Designing a nanobody against a Dabb family protein

The target is a Dabb family protein from the Terrabacteria group. The site is a largely helical surface beside a few strand residues, mixing hydrophobic and charged side chains.

Target sequence: MVRHVALFRWKDGTTAADVSRVEEGLRPLPSQIPCIRAYRFGRDLGIQEGNADFAVVADFEDEDGLRTYAEHPIHVAVVSERIRPLVRSREAIQYVIEDSD

Starting nanobody: QVQLQESGGGLVQAGGSLRLSCTTSGFISSIKILSWFRQAPGEEREFVGAIFLYSGTTYYADSVKGRFTISRDNAKNTFYLQMNSLKTEDTAVYYCAAKNQFFGWFWDEDEYDYWGQGTQVTVSS

Here is the predicted structure of the unmutated complex.
């Protein structure tokens, strides 16, 4: 399986309501994009200075699933309308994880 | 190394049509996204549209949606911008750009690895 992790840092002035709109946009994606095998996201707990502000973790069977997700119109709409306007910086990594079997 | 060459620019009357071409050469197997940007005199360069080469999916800026279409010719390593119902505000230098990564902000010019030299489009009233 392939795991995709994205970390975001928000611009100054980003509100809790702004982040809630991001979460609302992300929450239905697993049911709307069948290639998503697992999908988790959340806000940083604020335990340590220097952390990113928000994370998205998405799992796929293979790279084809990952590319389908990346280019999917529903995902692109959430990113362009709700995430991009808030983002100061973005980091991402993709790596192989073992299947549950 | 990827090289991009735009062609097909020119003078056209408002309401007219024009097709731009972008020919790619070099290490073209690395390209994930091809896009068109434009820059009017004294303005910032702005996103026009993109095509994801894996899926063939296209995206357009709101200002051109429904009027412009991106397509490709698989045999010639050439991508097109079909511009219909042209307006005077479409007057700009048009650039082809290539991005080697499929994640990221494909509408942001800073994300693109290779650029053509541009072709002038002038829409007269």
């Amino acid at each position: 399986m392939v795991r995709h992790v994205a970390l975001f840092r928000w611009k100054d002035g980003t509100t809790a309501a702004d982040v809630s709109r991001v979460e609302e946009g992300l929450r239905p994606l697993p049911s709307q994009i069948p290639c998503i095998r697992a999908y988790r996201f959340g806000r940083d707990l604020g335990i340590q200075e220097g952390n990113a502000d928000f994370a998205v973790v998405a799992d796929f069977e293979d790279e084809d699933g990952l590319r389908t997700y990346a280019e999917h119109p529903i995902h692109v709409a959430v990113v362009s309308e709700r995430i991009r306007p808030l983002v100061r910086s973005r980091e991402a990594i993709q790596y192989v994880i073992e299947d549950s079997d | 190394q990827v090289q991009l060459q735009e062609s097909g620019g020119g003078l056209v009357q408002a309401g007219g049509s024009l097709r731009l071409s972008c020919t790619t050469s070099g290490f073209i197997s690395s390209i994930k996204i091809l896009s068109w940007f434009r820059q009017a005199p004294g303005e910032e360069r702005e996103f026009v549209g993109a095509i994801f080469l894996y899926s063939g999916t296209t995206y357009y800026a709101d200002s051109v949606k429904g009027r412009f279409t991106i397509s490709r010719d698989n045999a010639k390593n050439t991508f097109y911008l079909q511009m219909n119902s042209l307006k005077t505000e479409d007057t700009a230098v048009y650039y082809c750009a290539a991005k080697n990564q499929f994640f990221g902000w494909f509408w942001d010019e800073d994300e693109y690895d290779y650029w053509g030299q541009g072709t002038q489009v002038t829409v007269s009233s």

Every structure and every verdict on binding here comes from computation, not measurement. Residues are numbered sequentially along each chain, not by an antibody scheme.

At the start, the binder's CDR2 loop gathers Phe52, Tyr54, Ser55 and Tyr59 around target Glu71. Its CDR3 loop lays Phe102, Phe103, Trp105, Phe106 and Trp107 across a patch that includes target Leu66, Ala70, Val76 and Val79, while binder Asp108 pairs with target Arg84. All swaps are made in the binder, on the best design so far, called the parent sequence.

Benchmarked against the parent sequence, Tyr59Met ranks about equally for predicted binding. Methionine keeps tyrosine's contact with target Val76 but cannot make its hydrogen bond to the Glu71 backbone, which suggests that bond is dispensable. Tyr59 stays.

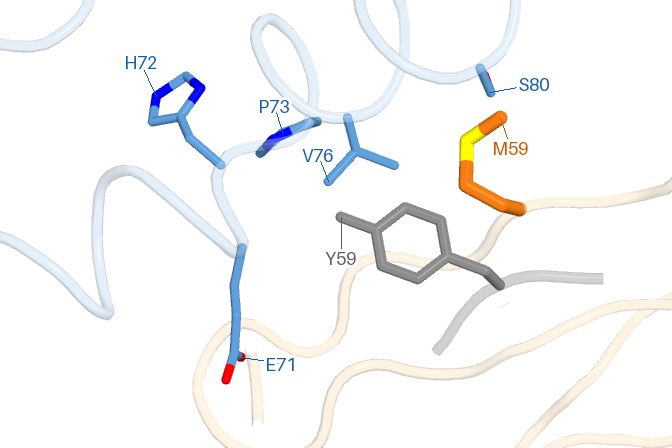
Tyr59Met near target Glu71 and Val76, with the old side chain gray, the new one orange and target residues blue. These views use one predicted model apiece and draw its polar contacts as dashes; the text follows the consensus of the predictions, so the two can differ.

With Tyr59Leu/Phe103Arg/Phe106Arg/Asp108Ser, affinity is expected to fall sharply. No reliable pose emerges, and the variant is dropped. The phenylalanines covered hydrophobic target residues such as Leu66 and Val76, where charged arginines plausibly fit poorly, though no single swap can be blamed.

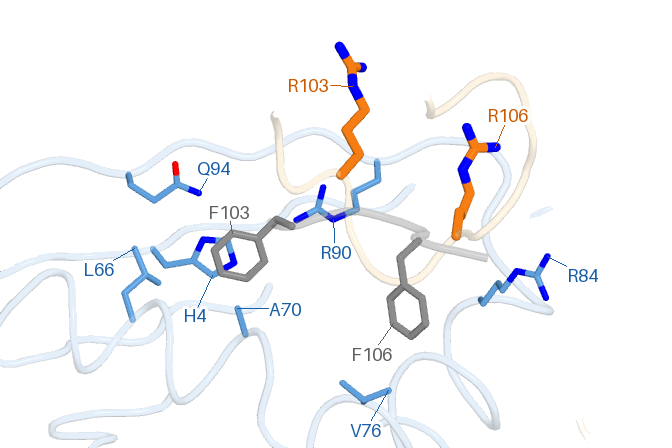
Phe103Arg and Phe106Arg, laid onto the parent's pose, near target Leu66, Ala70 and Val76.

In silico, Ser55Thr should leave affinity about the same. Threonine preserves serine's hydrogen bonds to target Glu71 and adds some packing there, with no evident benefit. Ser55 stays.

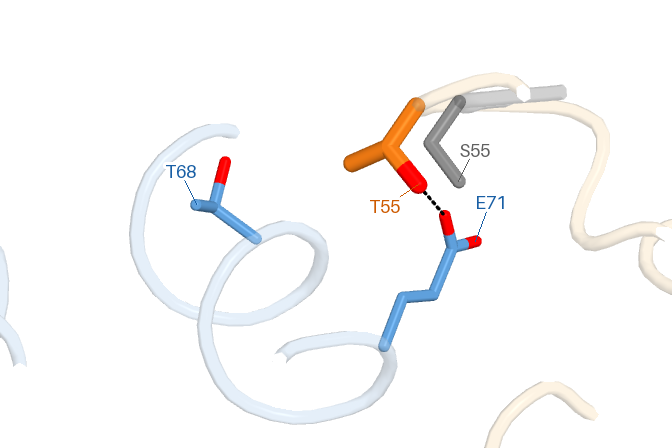
Ser55Thr beside target Thr68 and Glu71.

The predicted change in binding for Phe52Tyr is negligible. Either ring rests against target Glu71, and the added hydroxyl finds no partner on the target. Binder Asp108 loses its salt bridge at no apparent cost. The parent sequence stands.

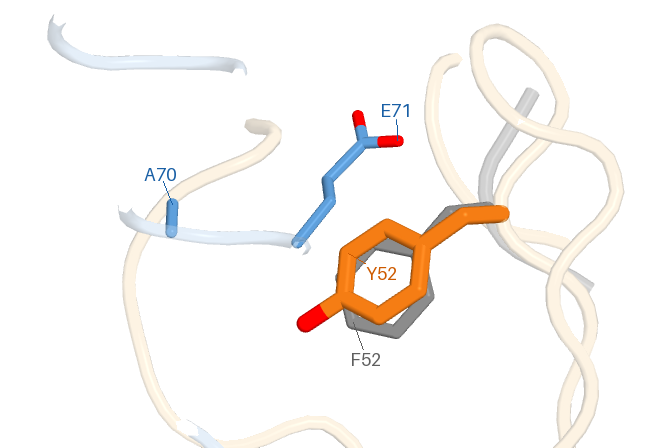
Phe52Tyr beside target Ala70 and Glu71.

Against the parent sequence, Phe103Leu ranks higher for predicted binding. Phenylalanine touched target His4, Leu66, Tyr69 and Ala70, whereas leucine touches Leu66 and Gln94. A smaller, branched hydrophobic side chain may simply fit better between helix and strands. Leu103 is carried forward.

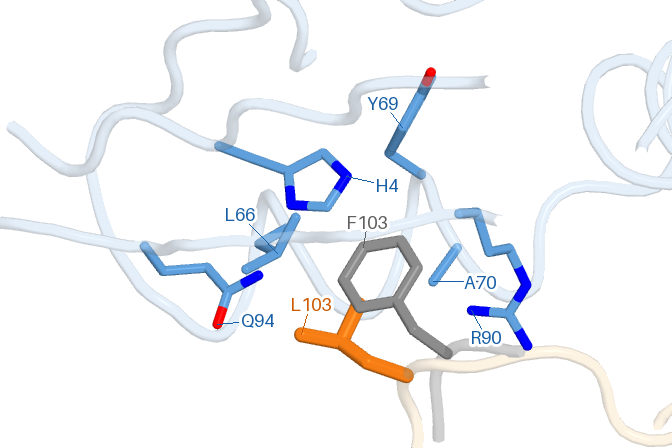
Phe103Leu among target His4, Leu66, Tyr69 and Gln94.

With Asp108Lys, modelled affinity stays roughly level. The salt bridge to target Arg84 disappears, and lysine makes no lasting target contact. Since even charge reversal is tolerated, this pairing probably contributes little, as is common for salt bridges exposed to water. Asp108 stays.

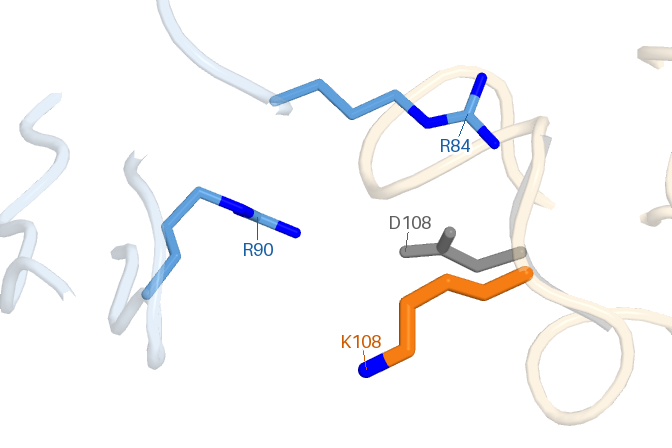
Asp108Lys near target Arg84 and Arg90.

By computation, Tyr54Pro/Leu103Arg/Gly104Ala/Asp108Ser should lower affinity greatly. The variant cannot be placed with confidence and is discarded. Arginine again brings charge to a position facing target Leu66, but proline also removes a ring from target Arg67 and Glu71, and both proline and alanine restrict the backbone. Any of these could contribute.

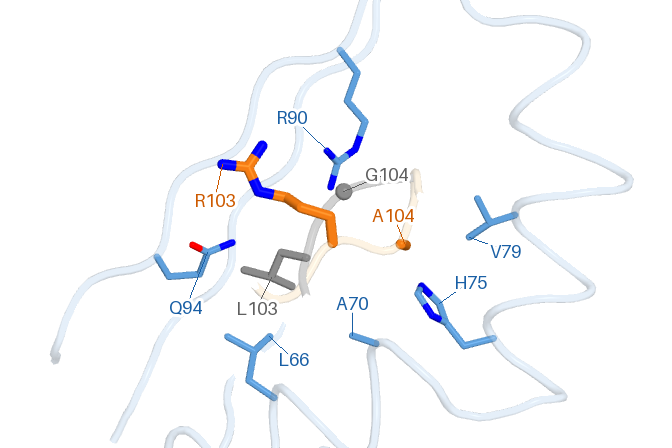
Leu103Arg and Gly104Ala with target Leu66, Arg90 and Gln94.

The predicted change for Tyr54Gly/Tyr59Trp/Leu103Gln/Phe106Ile is a large loss of binding. Glycine gives up tyrosine's packing against target Arg67 and only grazes Glu71, while isoleucine loses hold of target Val76. Tryptophan reaches target Val76, Ala77 and Ser80 but lacks the hydrogen bond to Glu71. Glutamine keeps leucine's neighbours, though its polar amide may suit target Leu66 less well. The causes cannot be separated, and none of the swaps is kept.

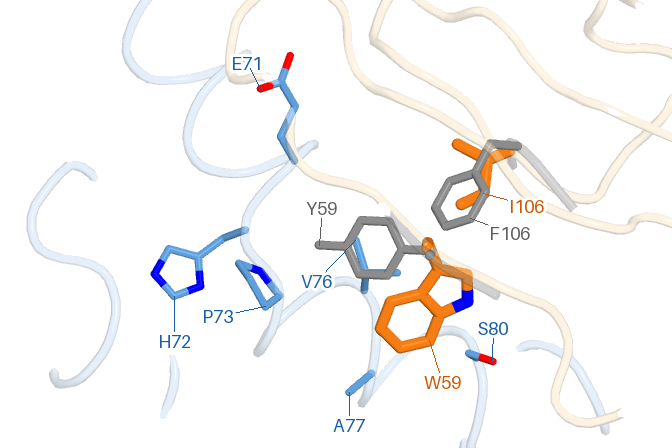
Tyr59Trp and Phe106Ile near target Val76, Ala77 and Ser80.

Compared with the parent sequence, Tyr54Ala/Trp105Phe ranks higher for predicted binding. Alanine still meets target Arg67, though no longer Glu71, and phenylalanine retains tryptophan's contacts with target Val79, Arg84, Val87 and Arg90. Binder Phe102 and Leu103 gain contacts with target Ala70 and His4 respectively, while binder Glu111 loses a salt bridge to target Arg90. Smaller side chains may let the loops settle better. Both swaps are carried forward, sharing the credit.

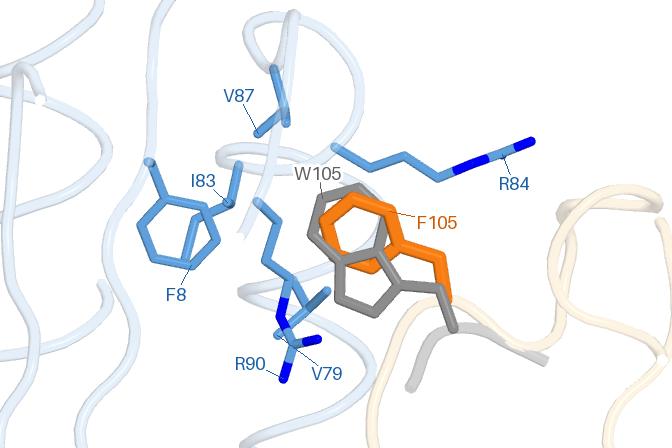
Trp105Phe among target Val79, Arg84, Val87 and Arg90.

With Leu34Val, affinity is expected to decrease. Neither side chain at this CDR1 position steadily touches the target, so the effect is probably indirect. Binder Phe105 loses contact with target Val79 and Arg84, and binder Lys32 comes close to the likewise positive target Arg67. Leu34, which may support the loops, stays.

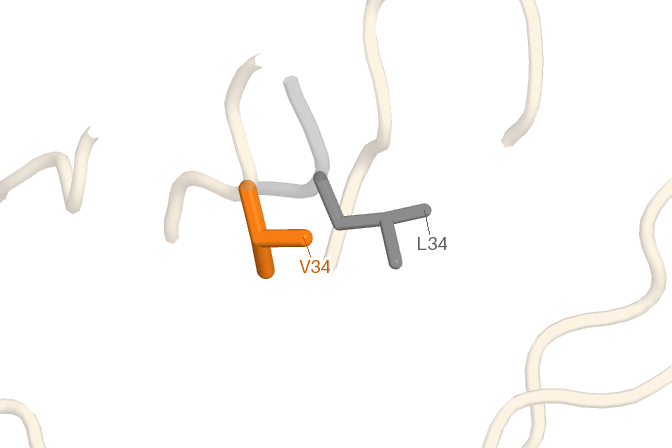
Leu34Val, with no target residue near enough to draw.

In silico, Thr57Asn/Gln101Ser/Phe106Ile/Asp113Asn should raise affinity. Threonine only brushed target Glu71, whereas binder Asn57 hydrogen bonds to its backbone, and binder Ser55 gains a backbone hydrogen bond to the same residue. Isoleucine gives up contact with target Val76, and binder positions 101 and 113 have no steady contact before or after. The richer bonding around Glu71 is a plausible but unisolated cause. All four swaps are carried forward.

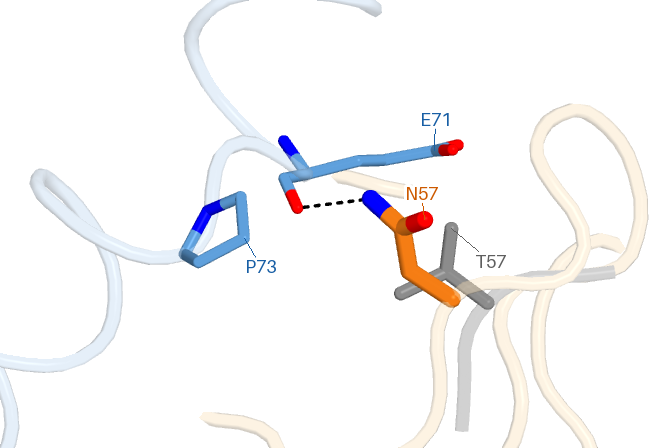
Thr57Asn beside target Glu71 and Pro73.

The predicted change in binding for Tyr59Arg/Phe102Glu is a steep decrease. No trustworthy pose results, and the pair is dropped. Tyrosine lay against target Pro73 and Val76, and phenylalanine against Leu66, Arg67 and Ala70. Charge probably suits these largely nonpolar contacts badly, although either swap could dominate.

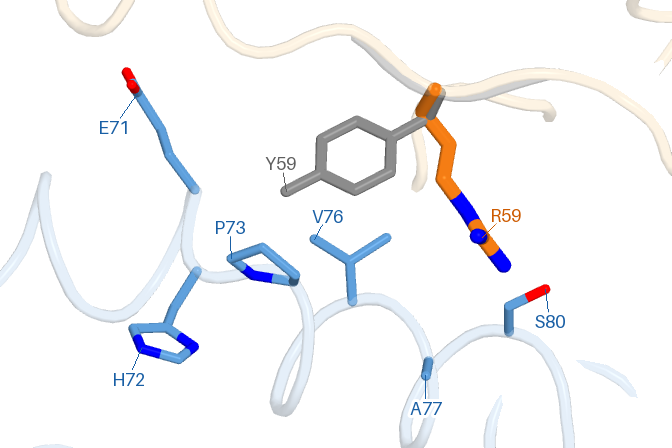
Tyr59Arg, laid onto the parent's pose, near target Glu71, Pro73 and Val76.

Set against the parent sequence, Ile33Val ranks higher for predicted binding. Neither residue holds a target contact, yet binder Ser55 and Phe102 both gain packing against target Glu71. Trimming this CDR1 side chain may let the neighbouring loops adjust. Val33 is carried forward.

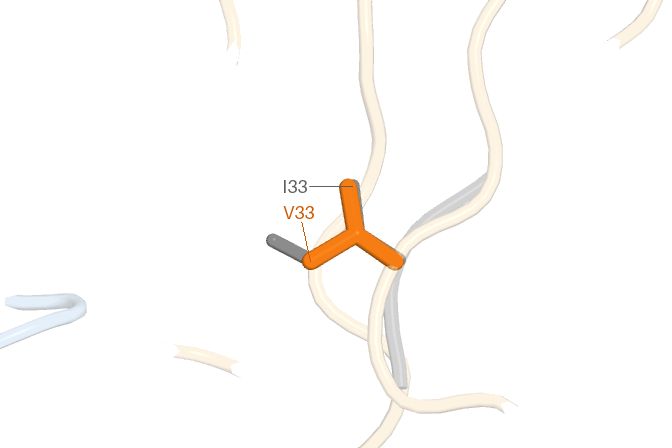
Ile33Val, with no target residue near enough to draw.

With Ala54Tyr/Asn57Arg/Ser101Asn/Phe105Trp, affinity is expected to drop. Arginine trades asparagine's hydrogen bond to target Glu71 for contact with Pro73, and binder Ser55 and Phe102 lose their packing on Glu71. Tyrosine adds contact with target Glu71 and tryptophan with Phe8 and Ile83, while binder position 101 remains unengaged. The extra bulk apparently does not offset the losses, and the parent sequence stands.

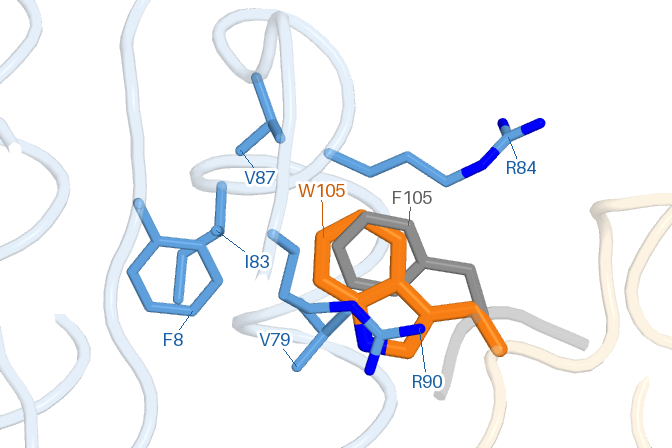
Phe105Trp among target Phe8, Val79, Ile83 and Val87.

By computation, Phe102Tyr/Phe105Trp should hardly alter affinity. Tyrosine loses target Ala70, while tryptophan again reaches target Phe8 and Ile83. Both may be tolerated, or their effects may cancel, so tryptophan alone need not explain the previous decline. Neither swap is kept.

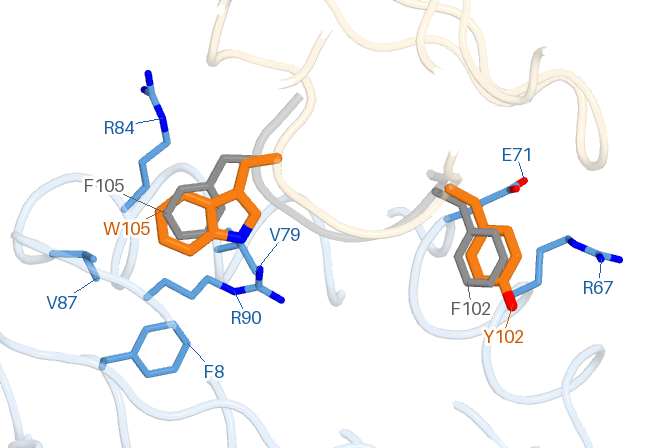
Phe102Tyr and Phe105Trp with target Phe8, Arg67, Glu71 and Val79.

The predicted change in binding for Phe52His is a decrease. Both rings lie against target Glu71, so the contacts do not explain it. Since tyrosine was tolerated, the position may prefer a larger, less polar ring than histidine's. Phe52 stays.

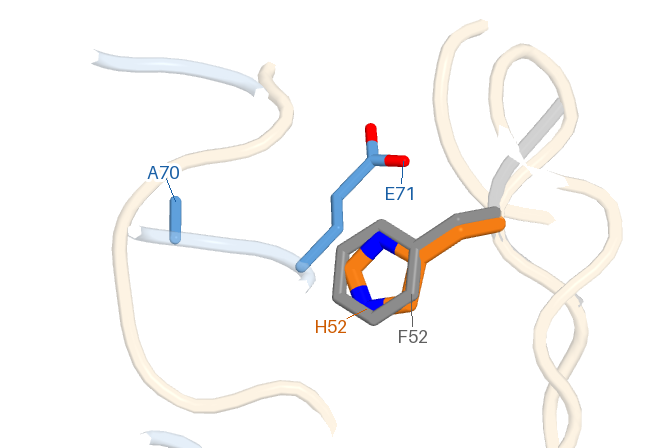
Phe52His beside target Ala70 and Glu71.

Benchmarked against the parent sequence, Phe52Leu/Ser55Gly/Phe102Leu/Phe105His ranks far lower for predicted binding. Without a dependable pose, any explanation is tentative. The swaps remove two rings and a hydroxyl from around target Glu71 and put a polar ring where phenylalanine met target Val79 and Val87. The variant is discarded.

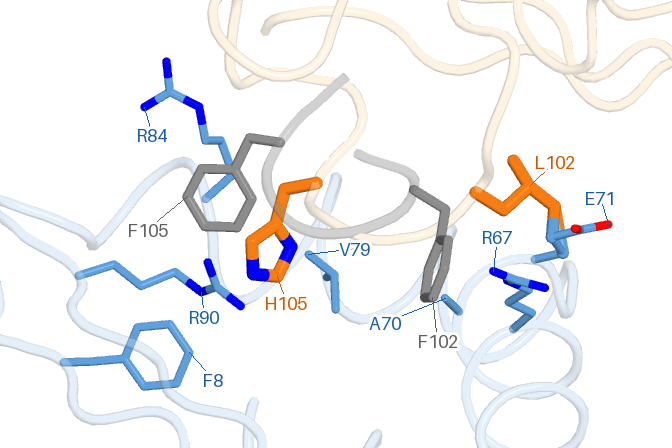
Phe102Leu and Phe105His with target Arg67, Ala70, Val79 and Arg84.

The best design overall is the Ile33Val variant, which carries Ile33Val/Tyr54Ala/Thr57Asn/Gln101Ser/Phe103Leu/Trp105Phe/Phe106Ile/Asp113Asn relative to the start. Its predicted binding is far better than the starting nanobody's, and its interface is modelled with confidence.

Final sequence: QVQLQESGGGLVQAGGSLRLSCTTSGFISSIKVLSWFRQAPGEEREFVGAIFLASGNTYYADSVKGRFTISRDNAKNTFYLQMNSLKTEDTAVYYCAAKNSFLGFIWDEDEYNYWGQGTQVTVSS

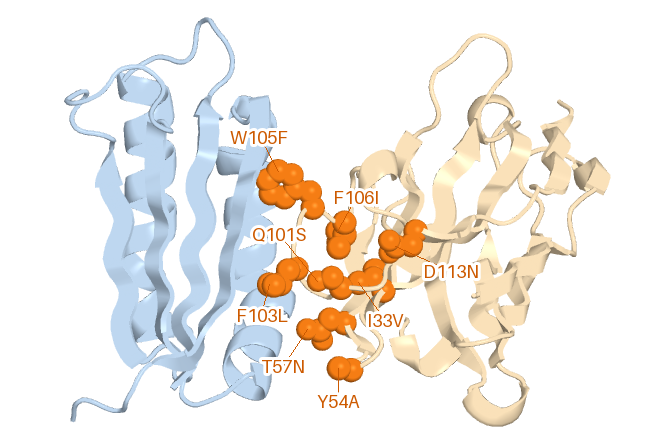
The final complex, with the target pale blue, the binder pale orange and the changed side chains as orange spheres.

The predictions favor a binder that surrounds target Glu71 with hydrogen bonds and covers the neighbouring hydrophobic surface. In CDR2, that means phenylalanine or tyrosine at 52, serine or threonine at 55, and tyrosine or methionine at 59 against target Val76. Alanine at 54 and asparagine at 57 also appear suitable, though each arrived alongside other swaps.

In CDR3, they favor an aromatic ring at 102 over target Leu66 and Arg67, leucine at 103 beside target Leu66 and Gln94, and phenylalanine, or possibly tryptophan, at 105 against target Val79 and Val87. Binder Trp107 also lies along the helical surface but is never varied, and the salt bridge from binder Asp108 appears optional. Behind the interface, valine at 33 and leucine at 34 are preferred. The predictions argue against histidine at 52 and, on the evidence of combined swaps only, against charged or strongly polar side chains at 102, 103 and 105.